# Substitutions in a minibinder against a YmaF family protein

The target is a YmaF family protein from Bacillales, possibly a single domain of it.

Target sequence: MSKQKKQAKIRIDGDHAHDFQLVFYDGALPEHVHPYKGETSYDFHHYHRIFGVTAPAPTGVPHVHKFEGTTTFDDGHKHNYAGVTGPAIPLPDGSHYHILEGETTVDARPGGPPHAHSYWGITEK

Starting binder: QRQMQTATLIRKGGRTTTLQLRIGEYDPDDDDDEVEVRVIVYKNSDGENVYNETITMPWKTVKEIVAAMKKLAEENPDVEYVMAEQ

Folding the sequences together gives this model.
């Protein structure tokens, strides 16, 4: 099913005029992503860092971003994580950011105790 | 000196398509380093991906792909390159 499309004409004037028509599919909002970073809790004498770029979300409406990734390799292992950010937090310049929170998967260094970490992170604008 | 990064192309406006490469640990000075790359494509604004695979490739190949992503964003105003690294 095609979405509602919008048309715009661009006219370039000079000695003579040229028309061409742009066709847009309406029903898909502009989207954006955010780089993010953060840290896990300190457990079992170590912690990991998280970083990445979120999944896309619509621009200009209330939204959250899904995210997934793998922590840095520390203490001989790493963990996976996935989640959904909090809502957009507006900044004075009209941009926004989001907070990431959650728990990693269980993992361990070879021979070490299985564990997970909580994590906290923040996106860039 | 081992690094990691996430490289993302997002198409603004029109049909929404986002290409993301989550690039695992690599030595930036070793073109032959074998790097795990998770390739993800998003097609829906709710963040649902429609393709994801992990592919191992040489670091020099990863560099070529990232360079092509950057060039696409430079040449197309409706495409944005976004990166995170550690």

All structures here are computed rather than measured, as is every judgment of whether a substitution strengthens, weakens or preserves binding.

1. The first candidate changes the binder's threonine 6 to valine and alanine 68 to proline. Thr6, on the first strand, rests against the target's Gly52 and Val53; Ala68, in the helix, makes no lasting contact. The prediction is a gain in affinity, and this becomes the current lead. Val6 keeps both neighbors and adds the target's Phe51, while Pro68 stays clear. Elsewhere, the binder's Tyr51 engages target His18, and its Arg22 loses a salt bridge to target Glu68. Replacing a hydroxyl with a methyl plausibly suits this nonpolar patch, though the substitutions are not tested separately.

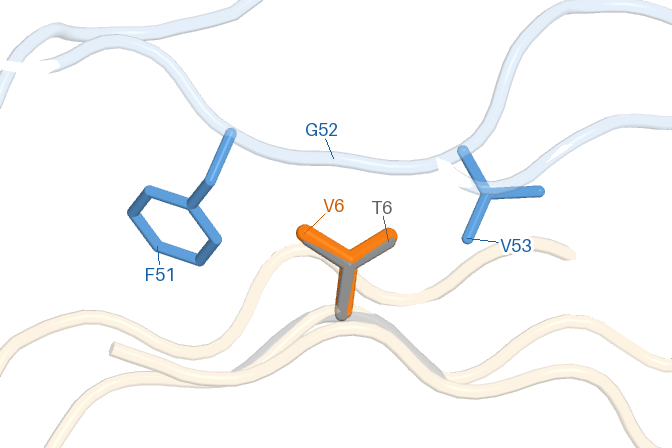
Threonine 6 to valine beside target Phe51, Gly52 and Val53, with the old binder overlaid on the new pose, the old side chain gray, the new one orange and target residues blue. Here and below, any dashes link polar atoms that lie close in one sampled model; the description keeps to bonds found in a majority of the models.

2. Aspartate 46 to asparagine alters a binder loop residue that only grazes the target's Lys66. The modelled complex seems more loosely bound, so the lead stands. Asn46 brushes target Pro56 and Lys66, but the binder's Glu48 loses its salt bridge to that lysine. The loop's negative charge may help hold it near Lys66.

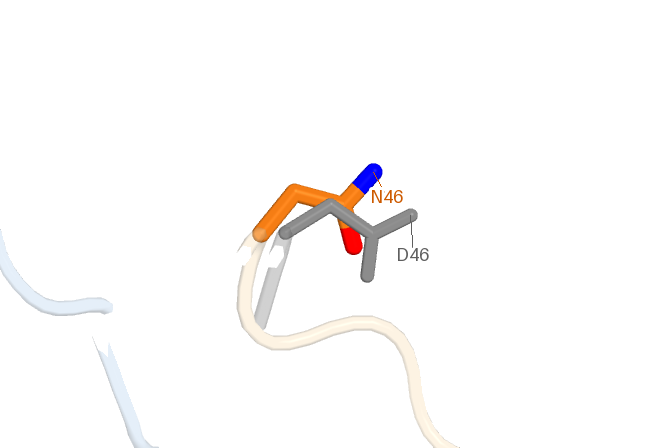
Aspartate 46 to asparagine, with no target residue near enough to draw.

3. Next come glutamate 25 to arginine, in a loop, and methionine 83 to glutamine, on the last strand. Glu25 skims the target's Phe73, and Met83 its Pro35 and Val53. The pair is predicted to destabilize binding and is dropped. Arg25 now lies against Phe73 and Gln83 remains marginal, while the binder's Gln20 loses a hydrogen bond to the backbone of target Thr54. Either the charge reversal or the more polar strand residue could be responsible.

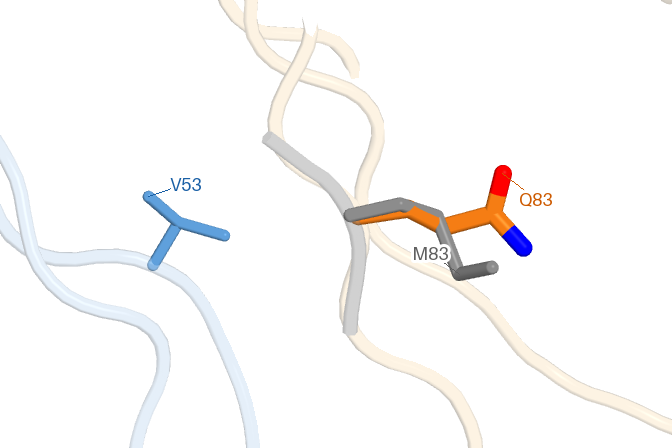
Methionine 83 to glutamine, with target Val53.

4. This candidate changes glutamate 53 to tryptophan and isoleucine 65 to valine. Glu53, on the fourth strand, hydrogen-bonds to the target's His16, and Ile65, in the helix, sits against its Ile12. The binder's predicted hold is far weaker, and the lead is retained. No reliable pose emerges, so new contacts cannot be read. A bulky indole is probably a poor replacement for a carboxylate beside histidine, and valine may fall short of Ile12.

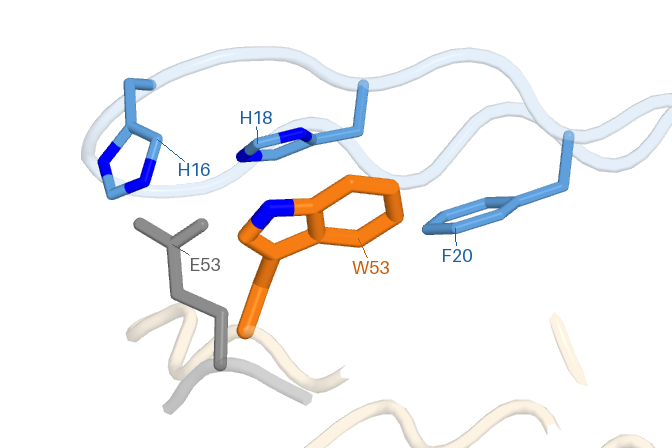
Glutamate 53 to tryptophan, overlaid on the earlier design's pose, with target His16, His18 and Phe20.

5. Arginine 22 to glutamine falls on the second strand, where the arginine hydrogen-bonds to the backbone of target Phe51 and Thr70 and lies over Gly69. Computed binding improves, making this the current lead. Gln22 bonds instead to the backbone of target Glu68. The binder's Met4 and Glu25 settle against target Thr72 and Phe73, and its Lys12 forms a main-chain hydrogen bond with target Glu31, although Gln20 lets go of target Thr54. A shorter, neutral side chain may let the binder seat more closely while still satisfying exposed backbone.

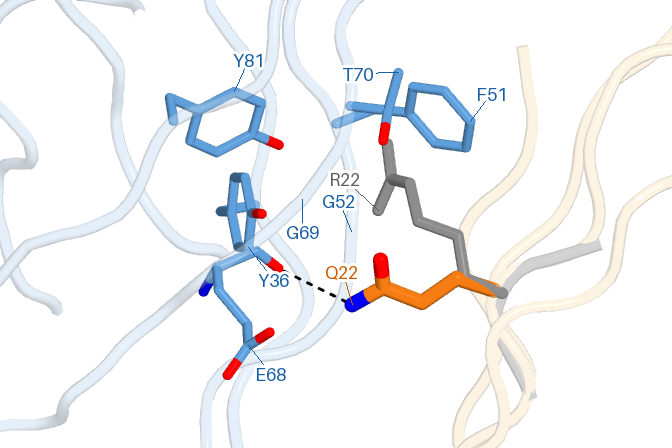
Arginine 22 to glutamine, with target residues including Phe51, Glu68, Gly69 and Thr70.

6. Threonine 18 to valine is paired with aspartate 46 to asparagine. Thr18, on the second strand, leans on the target's Pro56, and Asp46 lightly touches Pro56 and Lys66. The modelled variant appears a much weaker binder and is set aside. It has no dependable pose. Asn46 has already been unfavorable alone, so the loss cannot be pinned on Val18.

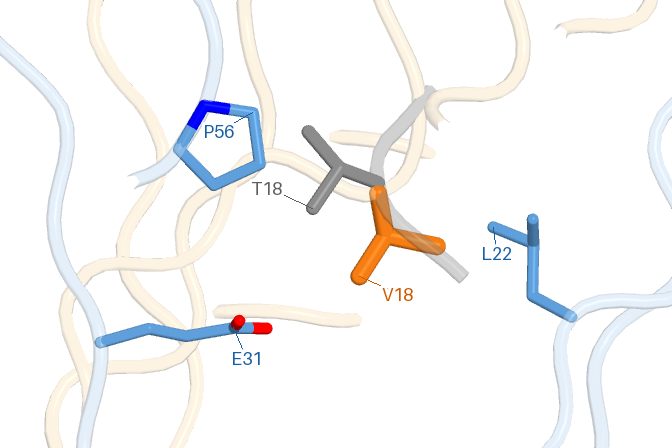
Threonine 18 to valine, overlaid on the earlier design's pose, with target Leu22, Glu31 and Pro56.

7. Here the substitutions are glutamine 5 to glutamate and lysine 70 to alanine. Gln5, on the first strand, grazes the target's Phe51; Lys70, in the helix, has no regular partner on the target. A loss in affinity is predicted, and neither is kept. Both positions stay peripheral, yet the binder's Lys12, Leu19 and Gln86 lose contact with target Glu31, Leu22 and Arg49, respectively. Both substitutions make the binder more negative, but the local contacts offer no clear explanation.

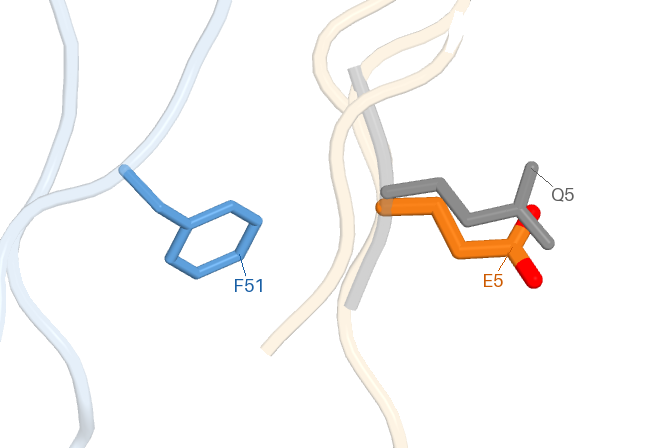
Glutamine 5 to glutamate, with target Phe51.

8. Aspartate 46 to asparagine is now made alone in the current lead, where the aspartate just reaches target Pro56 and Lys66. The complex is predicted to be much more loosely bound, and the lead is unchanged. Asn46 still brushes Lys66, but the binder's neighboring Ser45 comes away from target Glu31, Ala57 and Pro58. Asp46 therefore seems to position its loop, a role its own sparse contacts would not reveal.

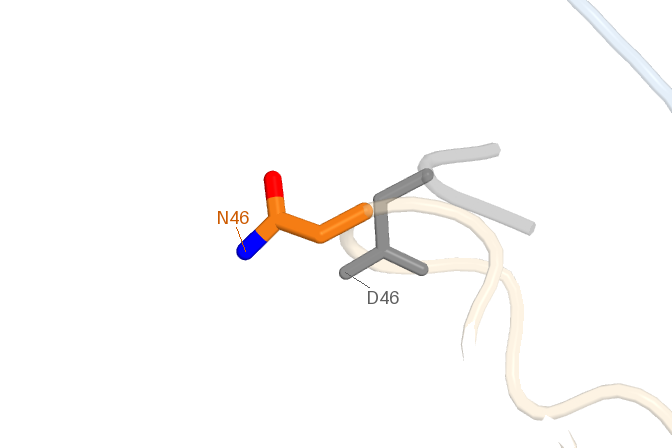
Aspartate 46 to asparagine in the lead carrying Gln22, with no target residue within drawing range.

9. This candidate takes serine 45 to asparagine and proline 68 back to alanine. Ser45 nestles against the target's Glu31, Ala57 and Pro58, while Pro68 has no persistent contact. The computed effect is roughly neutral, so the lead stays. Asn45 keeps Glu31 and Pro58 and bonds to Glu31 through its own backbone; Ala68 remains out of contact. The bond between binder Lys12 and target Glu31 disappears without evident cost. Pro68 looks dispensable, which hints that Val6 supplied the first gain.

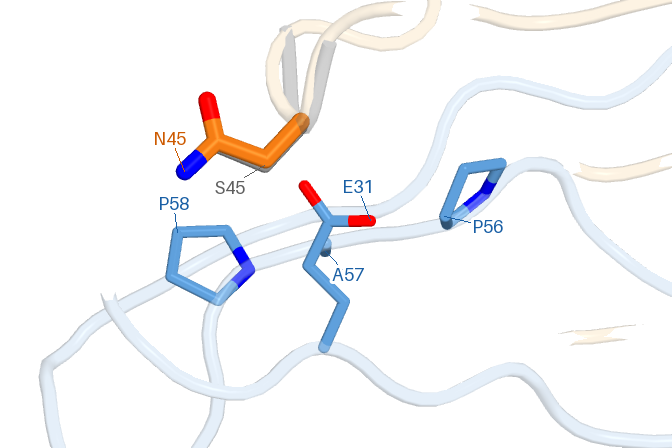
Serine 45 to asparagine, with target Glu31, Pro56, Ala57 and Pro58.

10. Aspartate 46 to asparagine now accompanies tyrosine 51 to valine. Asp46 is at the fringe of target Pro56 and Lys66. The binder's Tyr51, on the fourth strand, hydrogen-bonds to target His18 and lies against both His18 and Phe20. The predicted hold is far weaker, and the pair is discarded. Asn46 only grazes Lys66, and Val51 makes no stable contact, presumably being too short. Since Asn46 alone gives a large loss, the valine's share is uncertain.

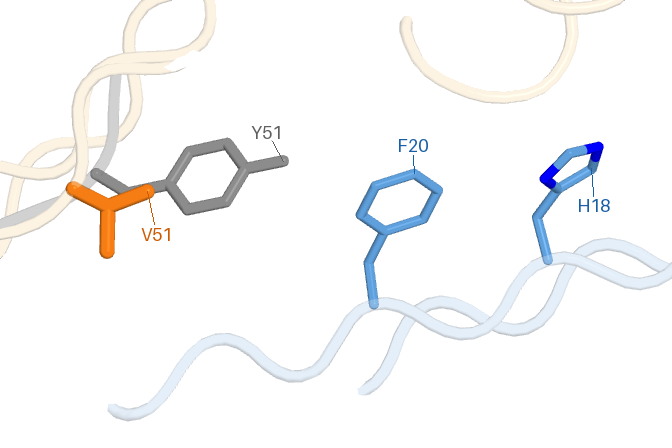
Tyrosine 51 to valine, with target His18 and Phe20.

11. Two loop residues change: glutamate 25 to arginine and glutamate 48 to glutamine. Glu25 rests on the target's Phe73, and Glu48 forms a salt bridge with its Lys66. Binding is expected to deteriorate, leaving the lead in place. Arg25 retains Phe73, whereas Gln48 hardly reaches Lys66. The lost charge pair is a natural explanation, but Arg25 has now appeared in two weaker candidates and may contribute.

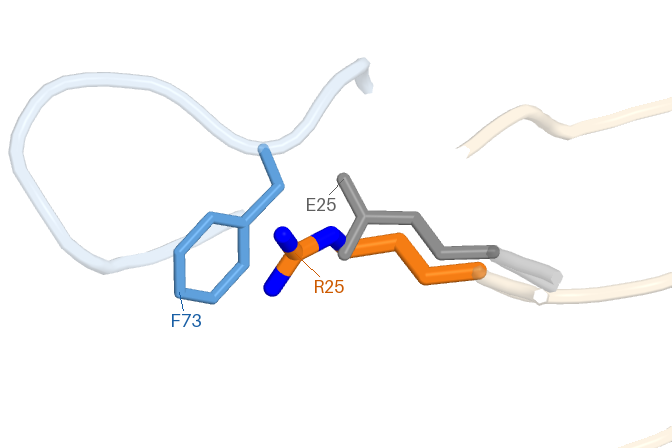
Glutamate 25 to arginine, with target Phe73.

12. Leucine 9 to phenylalanine, on the first strand, comes with leucine 72 to isoleucine, in the helix. Leu9 skims the target's Leu22, and Leu72 fits against its Ala8 and Phe24. The model suggests a weaker binder, which is not carried forward. Phe9 finds no consistent partner, and Ile72 keeps Ala8 but loses Phe24. Branching nearer the backbone may deny isoleucine that reach, although the larger ring at position 9 could also disturb the fit.

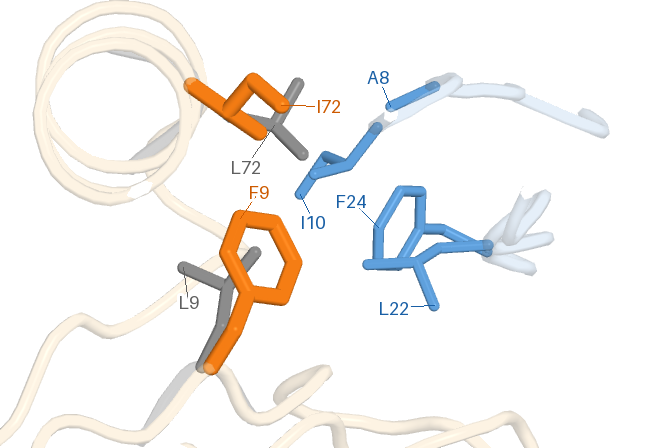
Leucine 72 to isoleucine and leucine 9 to phenylalanine, with target Ala8, Ile10, Leu22 and Phe24.

13. Serine 45 to asparagine is tried by itself, at the loop's contact with target Glu31, Ala57 and Pro58. Predicted affinity is essentially unchanged, and the lead keeps its serine. Asn45 touches the same residues, so the site apparently accepts either small polar side chain. The binder's Leu19 slips off target Leu22 with no clear penalty.

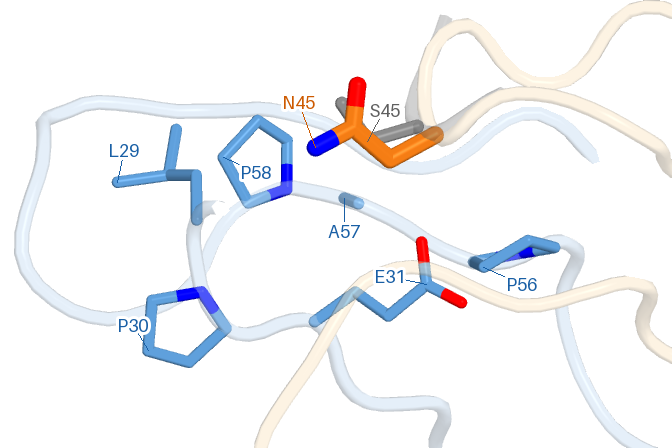
Serine 45 to asparagine, with target residues including Glu31, Ala57 and Pro58.

14. This candidate changes leucine 9 to proline and glutamate 85 to lysine. Both are strand residues with only glancing contacts, to target Leu22 and Phe51 respectively. The computed complex seems far more loosely bound, and the lead stands. No trustworthy pose is found. Proline lacks a backbone amide hydrogen and could disrupt the strand carrying the binder's Val6, Thr8 and Ile10, though the charge reversal is not excluded.

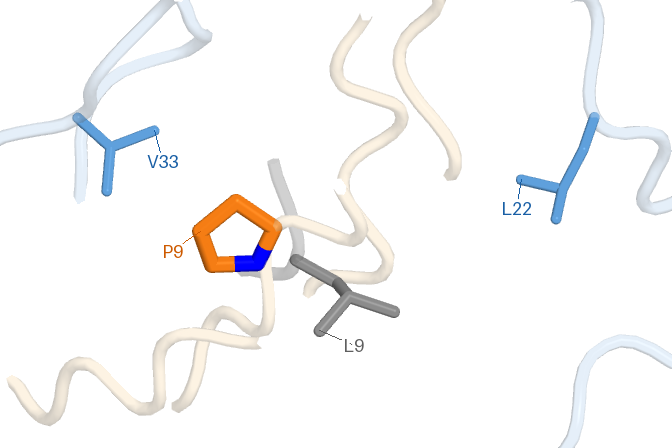
Leucine 9 to proline, with target Leu22 and Val33.

15. Glutamine 20 to asparagine is combined with tyrosine 51 to phenylalanine. Gln20 hydrogen-bonds to the backbone of target Val53, while Tyr51 bonds to target His18 and contacts His18 and Phe20. The pair is predicted to destabilize binding and is not adopted. Asn20 preserves its bond. Phe51 of the binder preserves the ring packing but cannot make the hydroxyl's bond, and the binder's Met57 leaves target Ile12. The hydroxyl probably matters, although shortening residue 20 may also shift the binder.

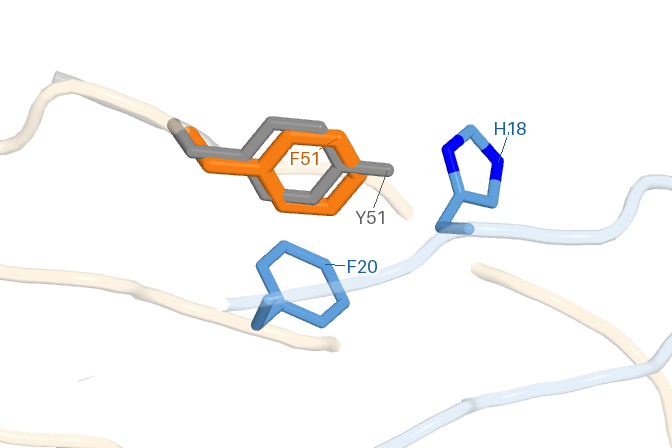
Tyrosine 51 to phenylalanine, with target His18 and Phe20.

16. Arginine 2 to lysine alters the binder's N-terminal loop, which at this position makes no sustained contact with the target. The predicted hold is about the same, and the lead remains. Lys2 also stays clear, as might be expected of a charge-conserving swap outside the interface. Small shifts elsewhere, with the binder's Thr61 meeting target Asp13 and its Tyr51 packing less on His18, have no apparent net effect.

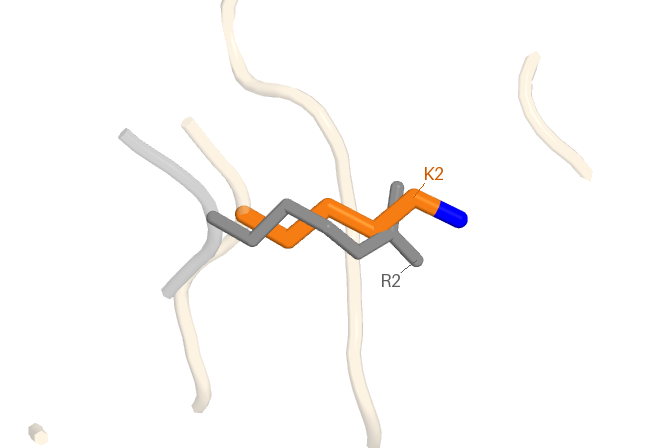
Arginine 2 to lysine, with no target residue close enough to show.

17. Valine 6 to isoleucine is paired with methionine 57 to glutamine. Val6 covers the target's Phe51, Gly52 and Val53, and Met57, on the fourth strand, lies against its Ile12. Computed binding deteriorates sharply, so neither is kept. Ile6 retains the same neighbors, but Gln57 leaves Ile12 and only brushes target Asp13, Gly14 and Asp15. Losing that hydrophobic contact is the likelier cause, though crowding by isoleucine remains possible.

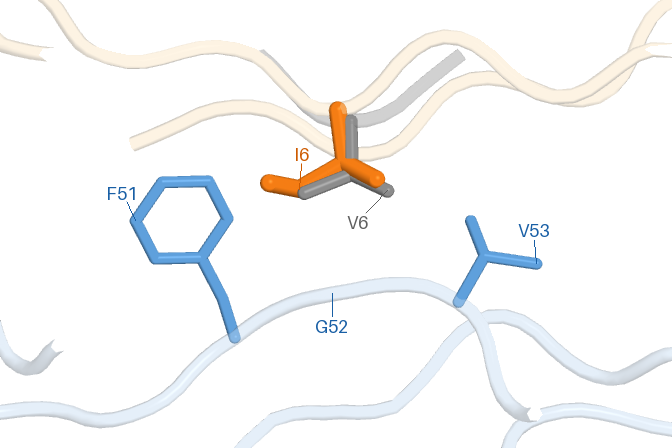
Valine 6 to isoleucine, with target Phe51, Gly52 and Val53.

The best design is candidate 5, carrying threonine 6 to valine, arginine 22 to glutamine and alanine 68 to proline. It is predicted to bind far better than the starting design, with a confidently modelled interface.

Final binder: QRQMQVATLIRKGGRTTTLQLQIGEYDPDDDDDEVEVRVIVYKNSDGENVYNETITMPWKTVKEIVAPMKKLAEENPDVEYVMAEQ

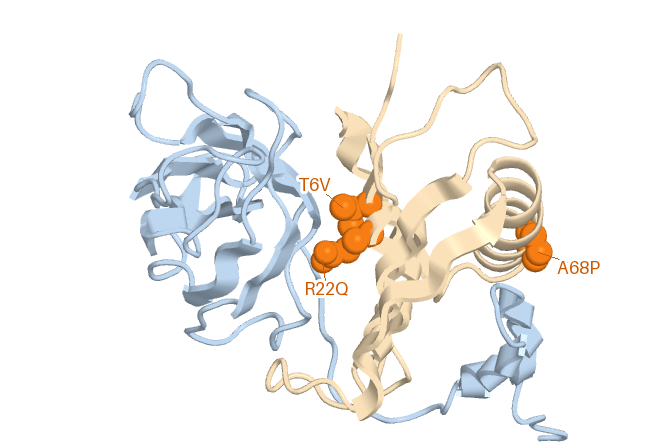
The whole final complex, with the target pale blue, the binder pale orange and the side chains that differ from the start as orange spheres.

Against this target, the predictions favor nonpolar cover of its exposed strands. The binder's Met4, Val6, Val82 and Ala84 cover the patch formed by target Phe51, Gly52 and Val53, and Ile10 reaches target Val33. Binder Val39, Ile55, Met57 and Ile65 gather around target Ile12, and Leu72 meets target Ala8 and Phe24. Position 51 of the binder seems best served by tyrosine, offering a ring to target His18 and Phe20 and a hydroxyl to His18.

Among polar contacts, the models favor neutral glutamine over arginine at binder position 22, which joins Gln20 in bonding to target backbone. They also favor an acidic loop near target Lys66, with Glu48 making the salt bridge and Asp46 apparently holding the loop in place. Binder positions 2, 45 and 68 tolerate the alternatives tried.

The clearest thing to avoid is asparagine at binder position 46, which lowers predicted binding even alone. On the less certain evidence of paired substitutions, the predictions also discourage proline in the first strand, tryptophan at 53, arginine at 25, and shorter or more polar side chains facing the target's Ile12.